# Fitting a minibinder to a putative pre-16S rRNA nuclease

The surface this binder covers has two neighboring parts: a strand segment rich in proline and leucine, and a helical face where nonpolar side chains are bordered by glutamine and glutamate. It belongs to a putative pre-16S rRNA nuclease from a Chloroflexota bacterium, and the sequence shown may be just one domain of that protein.

Target sequence: MALDLGERRIGLAVSGPGSLVLPSGHLLRSKLNEDVQQVLTVARDKSVEGFVVGIPYSLDGAEGVQAKRALGFVKSLEKHTDLPVFSMDERFTSVEAEGLLREAGHQPSRQKGTVDETAAMLILQRFLEQQGE

Starting binder, 70 residues: SEEEEEEIKEEIIEIFEELAQSGNKELARIVLRLFARRHKGDPSAREILELIAERNPDLKDVIREILEEQ

The binder's first helix lies against the strand segment, while its second reaches across both parts. Every structure and binding outcome here is a computed prediction, with nothing measured. Mutations are always in the binder, and each design builds on the current lead, meaning the best design so far.

## 1. Ile15Trp/Asn24His/Leu27Arg/Arg33Asn

Binder Ile15 rests on target Pro17, Leu20 and Leu22, and binder Leu27 on target Pro23, Thr114 and Glu117. Binder Asn24 only grazes the surface, while Arg33 forms a salt bridge to target Glu103. With these mutations in place, the binder is predicted to fall far short of the starting design. No reliable pose emerges, so it is only a guess that larger residues at 15 and 27 crowd the interface.

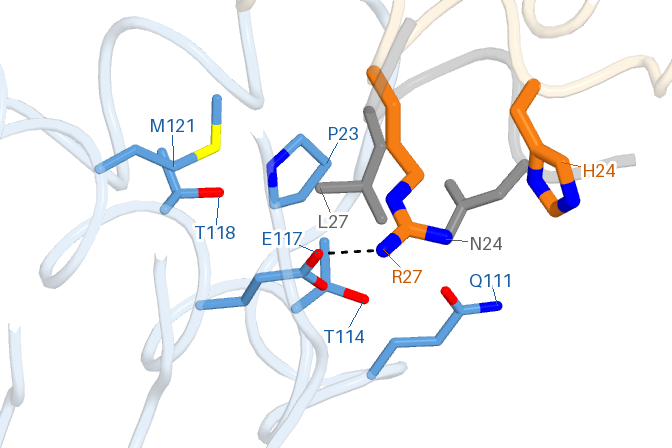
Leu27Arg and Asn24His near target Pro23, Thr114 and Glu117, with old side chains gray, new ones orange and target residues blue. Each close-up shows one of several predicted models, with close polar atoms joined by dashes; the text counts only contacts that most of the models share.

## 2. Ile12Val/Asn24Leu/Ile30Tyr/Val31Asn

Binder Ile12 and Val31 both touch target Leu20, and binder Ile30 sits among target Leu100, Leu101, Ala104, Thr118 and Met121. What this set does, basically, is sharply reduce predicted binding. The binder cannot be placed with confidence. Tyrosine may be too large for position 30, but nothing isolates it.

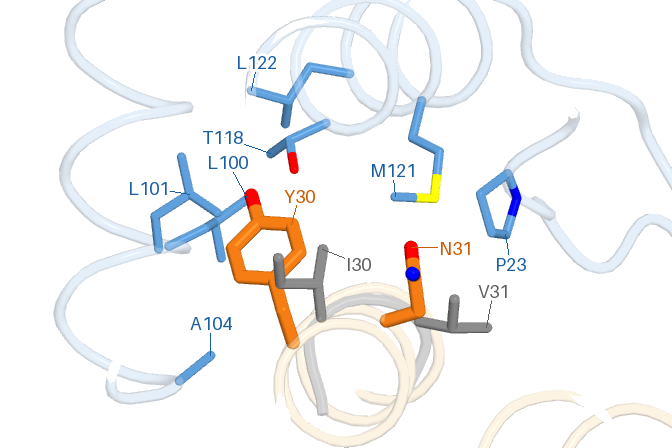
Ile30Tyr and Val31Asn, laid onto the earlier pose, near target Pro23, Leu100 and Met121.

## 3. Glu11Arg/Ile15Val/Arg37Ala/Arg38Lys

Binder Glu11 and Ile15 touch target Pro17, and Arg37 pairs with target Glu96. Binder Arg38 hydrogen-bonds to the target's Ser19 backbone and lies against its Gln125 and Leu128. It seems from the prediction that this combination is unfavorable to binding. Positions 11 and 15 keep their partners, but Ala37 loses the salt bridge, and Lys38 trades arginine's contacts for a backbone hydrogen bond to target Glu133. Those second-helix losses plausibly explain the decline.

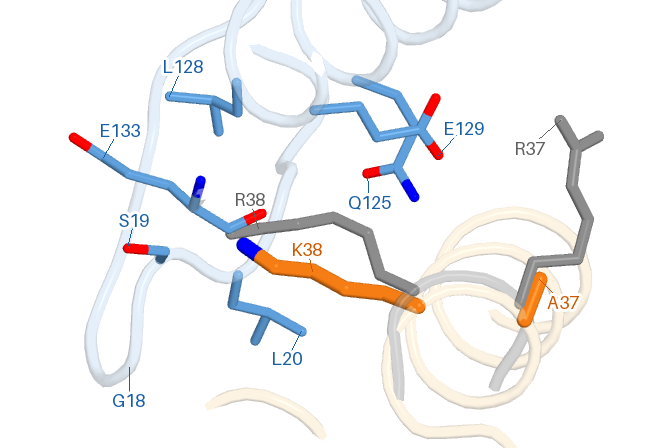
Arg38Lys and Arg37Ala near target Ser19, Gln125, Leu128 and Glu133.

## 4. Glu26Gly/Arg33Gln

Two changes are made to the second helix, where Glu26 hydrogen-bonds to target His106 and Gln107, and Arg33 pairs with target Glu103. The predicted outcome is essentially no change, and the starting design stays the lead. Both new residues merely brush the target, suggesting that the lost polar contacts add little, perhaps because water competes for them.

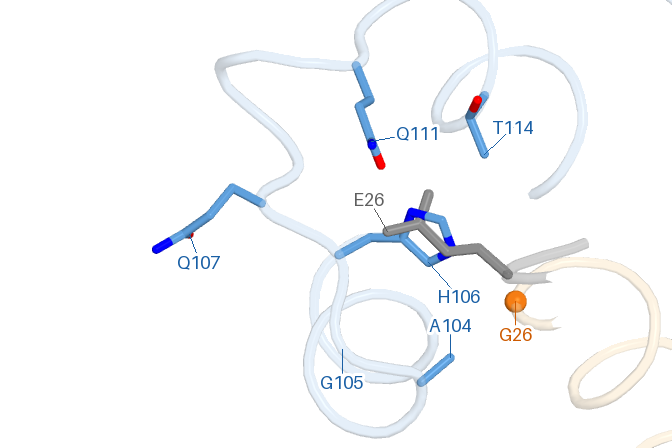
Glu26Gly beside target Ala104, Gly105, His106 and Gln107.

## 5. Leu19Met/Val31Ser

Binder Leu19 scarcely reaches target Leu22, while Val31 touches target Leu20 and Pro23. The change helps predicted binding, and both mutations enter the current lead. Met19 now rests on target Pro23, and Ser31 hydrogen-bonds to the backbone of target Val21. A flexible methionine can settle against a proline ring, and a small hydroxyl can satisfy an exposed strand backbone, so either could be responsible.

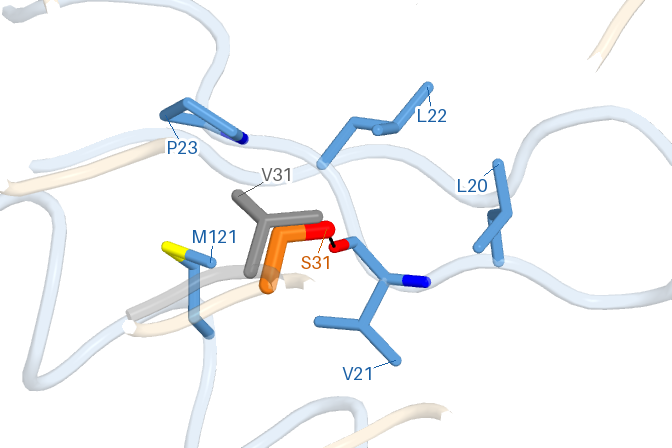
Val31Ser beside target Leu20, Val21 and Pro23.

## 6. Glu11Lys/Met19Thr/Arg29Lys/His39Ile

Binder Glu11, Met19 and Arg29 touch target Pro17, Pro23 and Ala104 respectively, and His39 skims target Gly18. With these mutations, the binder is expected to underperform the current lead by a wide margin. Both lysines keep the old contacts, but Thr19 and Ile39 make no lasting ones, and binder Ile12 leaves target Leu20. Poorer coverage of the strand segment is a likely cause.

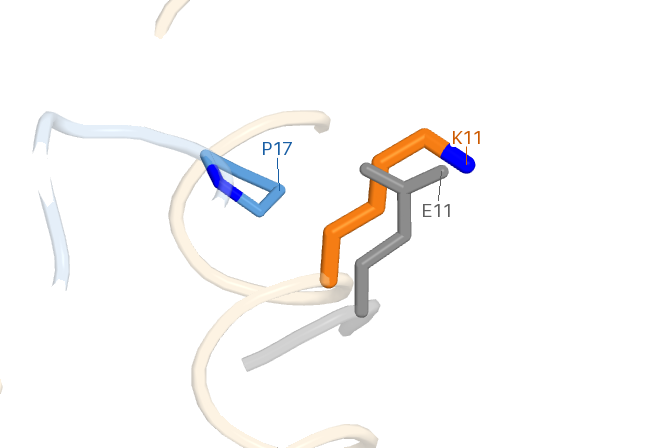
Glu11Lys beside target Pro17.

## 7. Arg29Lys/Leu34Phe/His39Lys/Ile52Val

Binder Leu34 touches target Met121 and Gln125, Arg29 meets target Ala104, and His39 grazes target Gly18. Ile52, in the binder's third helix, is off the interface. This set appears favorable to modelled binding, and all four mutations are carried forward.

Phe34 keeps leucine's contacts and adds target Val21, Leu100 and Leu122, so its ring spans the strand and the helical face. Lys29 gains a hydrogen bond to the backbone of target Ala104. Better filling of a nonpolar hollow is an attractive explanation, though phenylalanine is not tested alone.

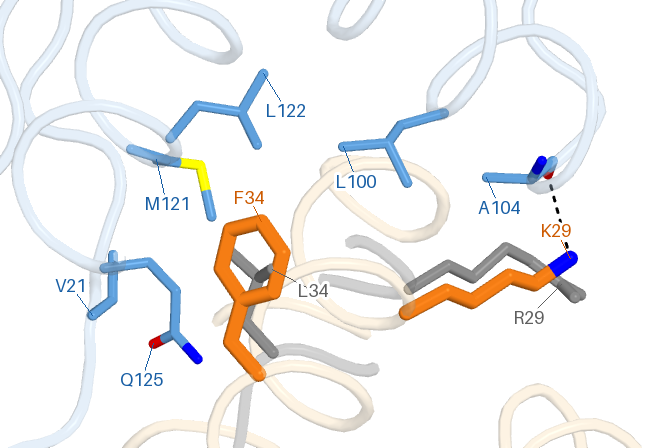
Leu34Phe and Arg29Lys with target Val21, Leu100, Ala104 and Leu122.

## 8. Glu5Arg/Phe34Leu/Lys39His/Val62Leu

Here the broadly packed Phe34 and peripheral Lys39 revert, alongside changes at Glu5 and Val62, which have no steady target partner. The computed outcome is a decline. Leu34 fails to reach target Val21, Leu100 and Leu122, while the other mutated positions remain marginal. That strengthens the case for the aromatic ring without proving it.

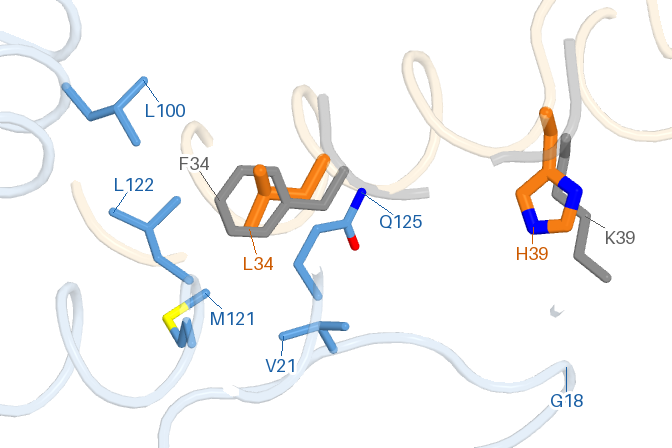
Phe34Leu and Lys39His with target Gly18, Val21, Leu100 and Leu122.

## 9. Ile15Trp/Glu26Gln/Lys29His/Ile30Met

Binder Ile15 covers the strand segment, Glu26 and Lys29 meet target Ala104, and Ile30 touches target Leu100, Leu101 and Met121. The change badly hurts predicted binding. His29 disengages, and Met30 exchanges target Leu101 for Thr118. Trp15 keeps its partners, but binder Ile8 loses target Pro17 and binder Ile12 loses target Leu20, as though the large ring props the first helix away.

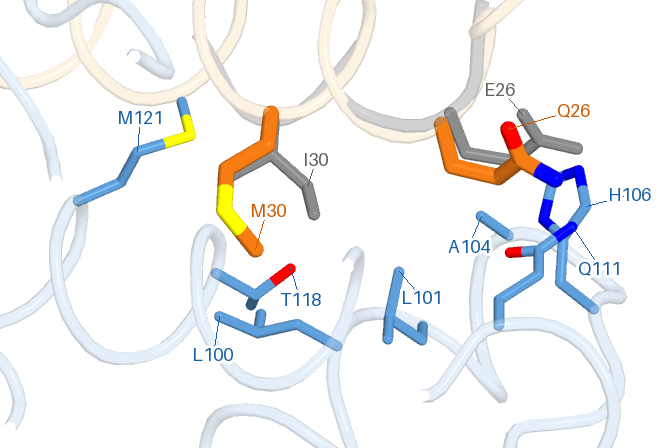
Ile30Met and Glu26Gln near target Leu100, Leu101, His106 and Thr118.

## 10. Ile30Tyr/Ser31Val/Phe34Ile/Arg38Phe

In the current lead, Ile30 and Phe34 share target Leu100 and Met121, while Ser31 and Arg38 hydrogen-bond to the target's strand backbone. With all four replaced, the binder is predicted to do far worse. Both hydrogen bonds disappear, as neither valine nor phenylalanine has a side-chain donor. Tyr30 moves toward target His106 and Thr114, and Ile34 keeps only target Leu100 and Met121. The damage is probably shared.

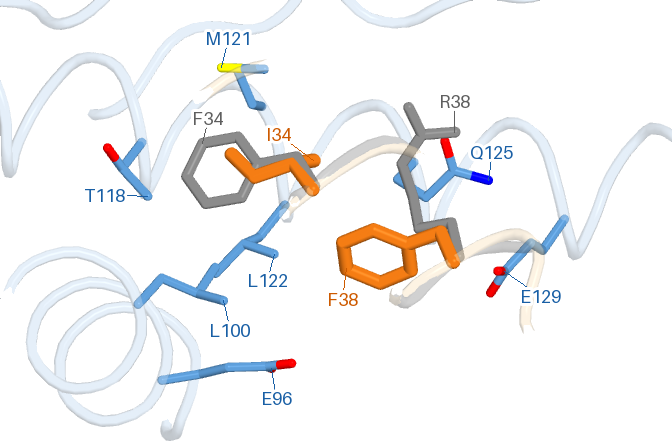
Arg38Phe and Phe34Ile, with the old binder laid onto the new pose, near target Leu100, Met121 and Gln125.

## 11. Glu11Gln/Ile66Leu

Binder Glu11 leans on target Pro17, and Ile66 lies off the interface in the fourth helix. What this pair does is leave predicted binding about as it was, so neither is kept. Gln11 makes the same contact, suggesting that the negative charge is dispensable there.

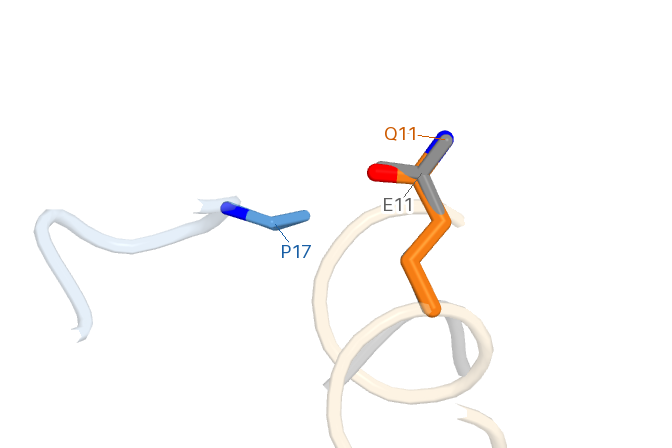
Glu11Gln beside target Pro17.

## 12. Asn24Met/Glu26Ala/Arg37Lys/Asp61Glu

Binder Asn24 and Asp61 have no stable contacts, Glu26 touches target Ala104 and His106, and Arg37 now pairs with target Glu129. Placed in the current lead, these mutations seem favorable to predicted binding, and all are adopted.

Met24 reaches from the binder's loop to target Pro23, joining binder Met19 and Leu27 around that ring. Ala26 and Lys37 preserve the existing contacts, and Glu61 stays uninvolved. The added nonpolar packing is the most visible explanation, although its share cannot be separated.

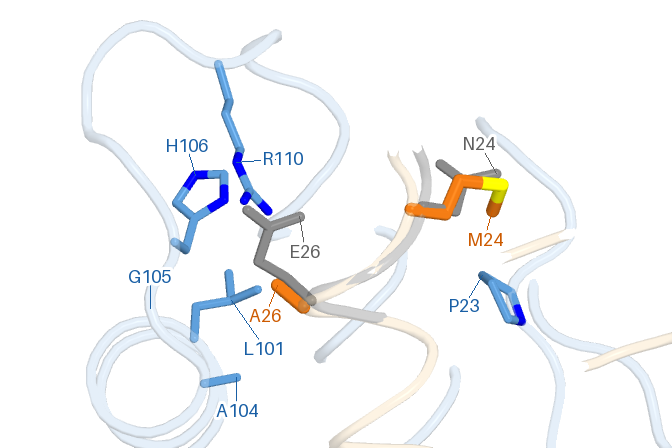
Glu26Ala and Asn24Met near target Pro23, Ala104 and His106.

## 13. Ile12Leu/Ile30Val/Phe35Leu/Lys37Leu

These changes affect binder Ile12 and Phe35 on target Leu20, Ile30 on the helical face, and Lys37 opposite target Glu129. The predicted outcome is a steep decline. Leu37 cannot form the salt bridge, Val30 swaps target Leu101 for Thr118, and the leucines at 12 and 35 keep the old partners. Smaller side chains at 30 and 35 may pack more loosely, compounding the lost charge pair.

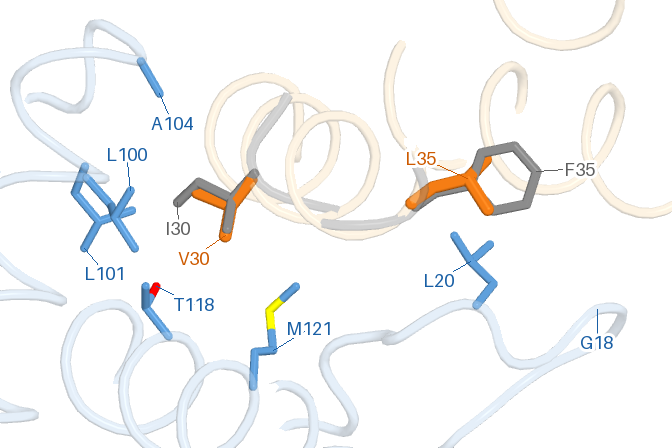
Ile30Val and Phe35Leu near target Leu20, Leu100, Leu101 and Met121.

## 14. Ile15Thr/Phe16Pro/Lys29Ile/Lys39Arg

Binder Ile15 and Phe16 cover the strand segment, Lys29 hydrogen-bonds to target Ala104, and Lys39 brushes target Gly18. The change severely hurts modelled binding. There is no trustworthy pose to read, but proline lacks the backbone NH that a helix needs, making Pro16 a reasonable suspect.

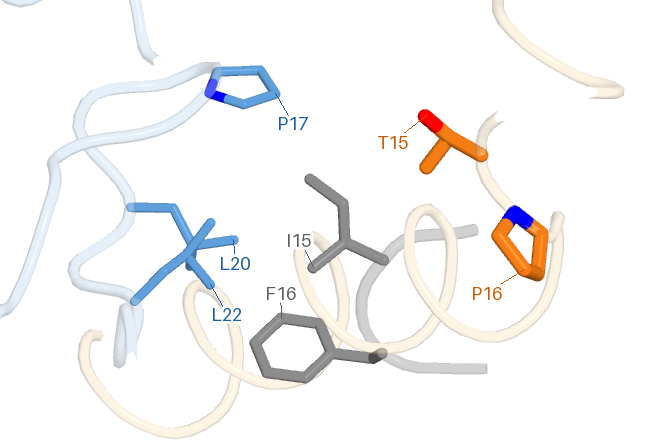
Ile15Thr and Phe16Pro, laid onto the earlier pose, near target Pro17, Leu20 and Leu22.

## 15. Ile15Val/Ala26Phe/Phe35Leu/Lys39Arg

Binder Ile15 and Phe35 lie on the strand segment, Ala26 meets target Ala104 and His106, and Lys39 sits near target Gly18. With these mutations in place, the binder is expected to trail the current lead. Yet Val15 adds target Leu20, Phe26 adds target Gly105, and Arg39 hydrogen-bonds to the target's Gly18 backbone. The contacts do not explain this result.

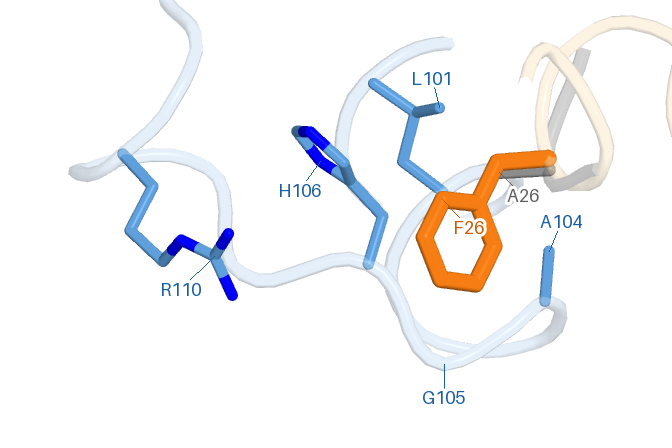
Ala26Phe beside target Ala104, Gly105 and His106.

## 16. Ile8Leu/Glu11Trp/Leu27Trp/Arg38Ile

Binder Ile8 and Glu11 touch target Pro17, Leu27 touches target Pro23 and Thr114, and Arg38 hydrogen-bonds to target Ser19 and Gln125. What these mutations do is greatly reduce computed binding. Trp27 gains contacts, including a hydrogen bond to target Thr118, but Ile38 makes neither of arginine's bonds, and binder Lys37 loses its salt bridge. Breaking that polar network may outweigh any new packing.

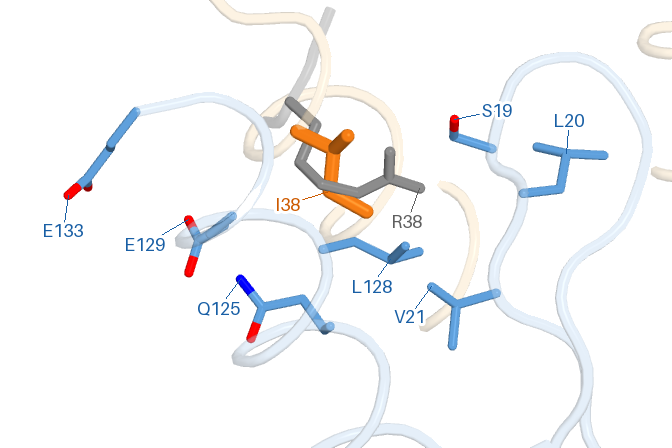
Arg38Ile among target Ser19, Gln125, Leu128 and Glu129.

## 17. Glu11Ile/Ala26Leu/Lys37Ala/Arg38Lys

Binder Glu11 meets target Pro17, Ala26 meets target Ala104 and His106, and both Lys37 and Arg38 engage target Glu129. It seems this set is strongly unfavorable to predicted binding. Ile11 and Leu26 retain their partners, but Ala37 loses the salt bridge. Lys38 still bonds to target Ser19 yet gives up target Gln125, Leu128 and Glu129, suggesting that positive charge alone cannot replace arginine's broad guanidinium group.

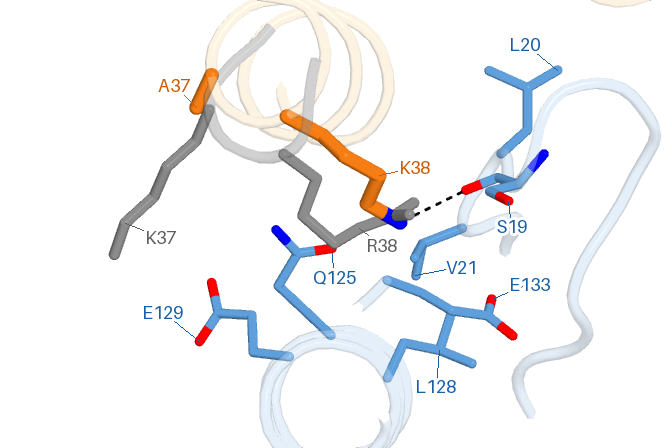
Arg38Lys and Lys37Ala near target Ser19, Gln125, Glu129 and Glu133.

## 18. Ile15Ala/Arg38Tyr

Changes are made at binder Ile15, on target Pro17 and Leu22, and at Arg38, which links target Ser19 and Gln125. The modelled outcome is a large decline. Ala15 hardly reaches the strand, and binder Ile12 loses target Leu20. Tyr38 touches target Ser19, Leu128 and Glu129 without hydrogen bonding. Either the lost packing or the lost bonds could account for the drop.

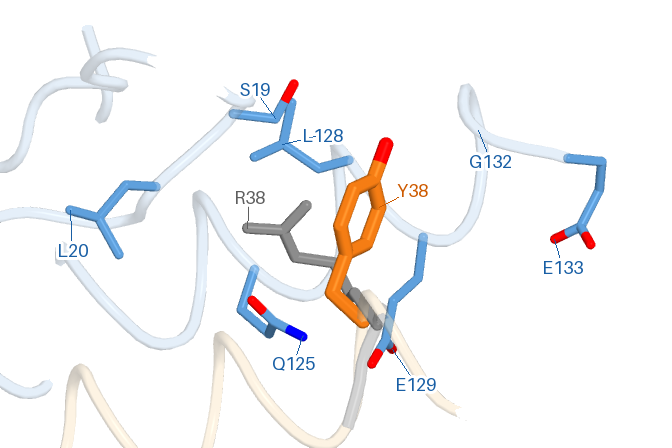
Arg38Tyr among target Ser19, Gln125, Leu128 and Glu129.

## The best design and what the target wants

Design 12 is the best overall and is predicted to bind far better than the start. It carries Leu19Met/Asn24Met/Glu26Ala/Arg29Lys/Val31Ser/Leu34Phe/Arg37Lys/His39Lys/Ile52Val/Asp61Glu.

Its sequence: SEEEEEEIKEEIIEIFEEMAQSGMKALAKISLRFFAKRKKGDPSAREILELVAERNPDLKEVIREILEEQ

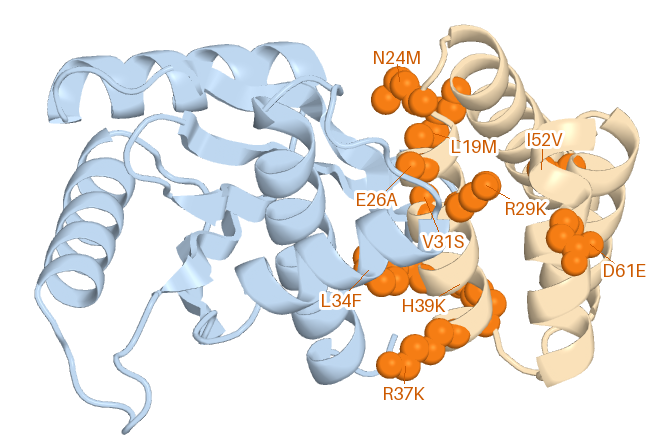
The whole final complex, with the target pale blue, the binder pale orange and side chains that differ from the start as orange spheres.

The predictions favor continuous nonpolar coverage of the strand segment. Binder Ile8, Ile12, Ile15, Phe16 and Phe35 together cover target Pro17, Leu20 and Leu22, while binder Met19, Met24 and Leu27 surround target Pro23. On the helical face, they favor isoleucine at binder position 30 and an aromatic ring at 34 that reaches both parts of the site.

The favored polar contacts include hydrogen bonds to the target's backbone from binder Lys29, Ser31 and Arg38, plus a salt bridge from position 37 to target Glu129. Every design that replaces Arg38 is predicted to bind worse, though always alongside other mutations. The charges at binder positions 11, 26 and 33 appear dispensable.

The predictions disfavor designs that enlarge or shrink binder Ile15 or Ile30, trim Phe35, remove the positive charge at 37, or put proline in the first helix. Since the mutations come in groups, each of these preferences is an inference from the overall pattern.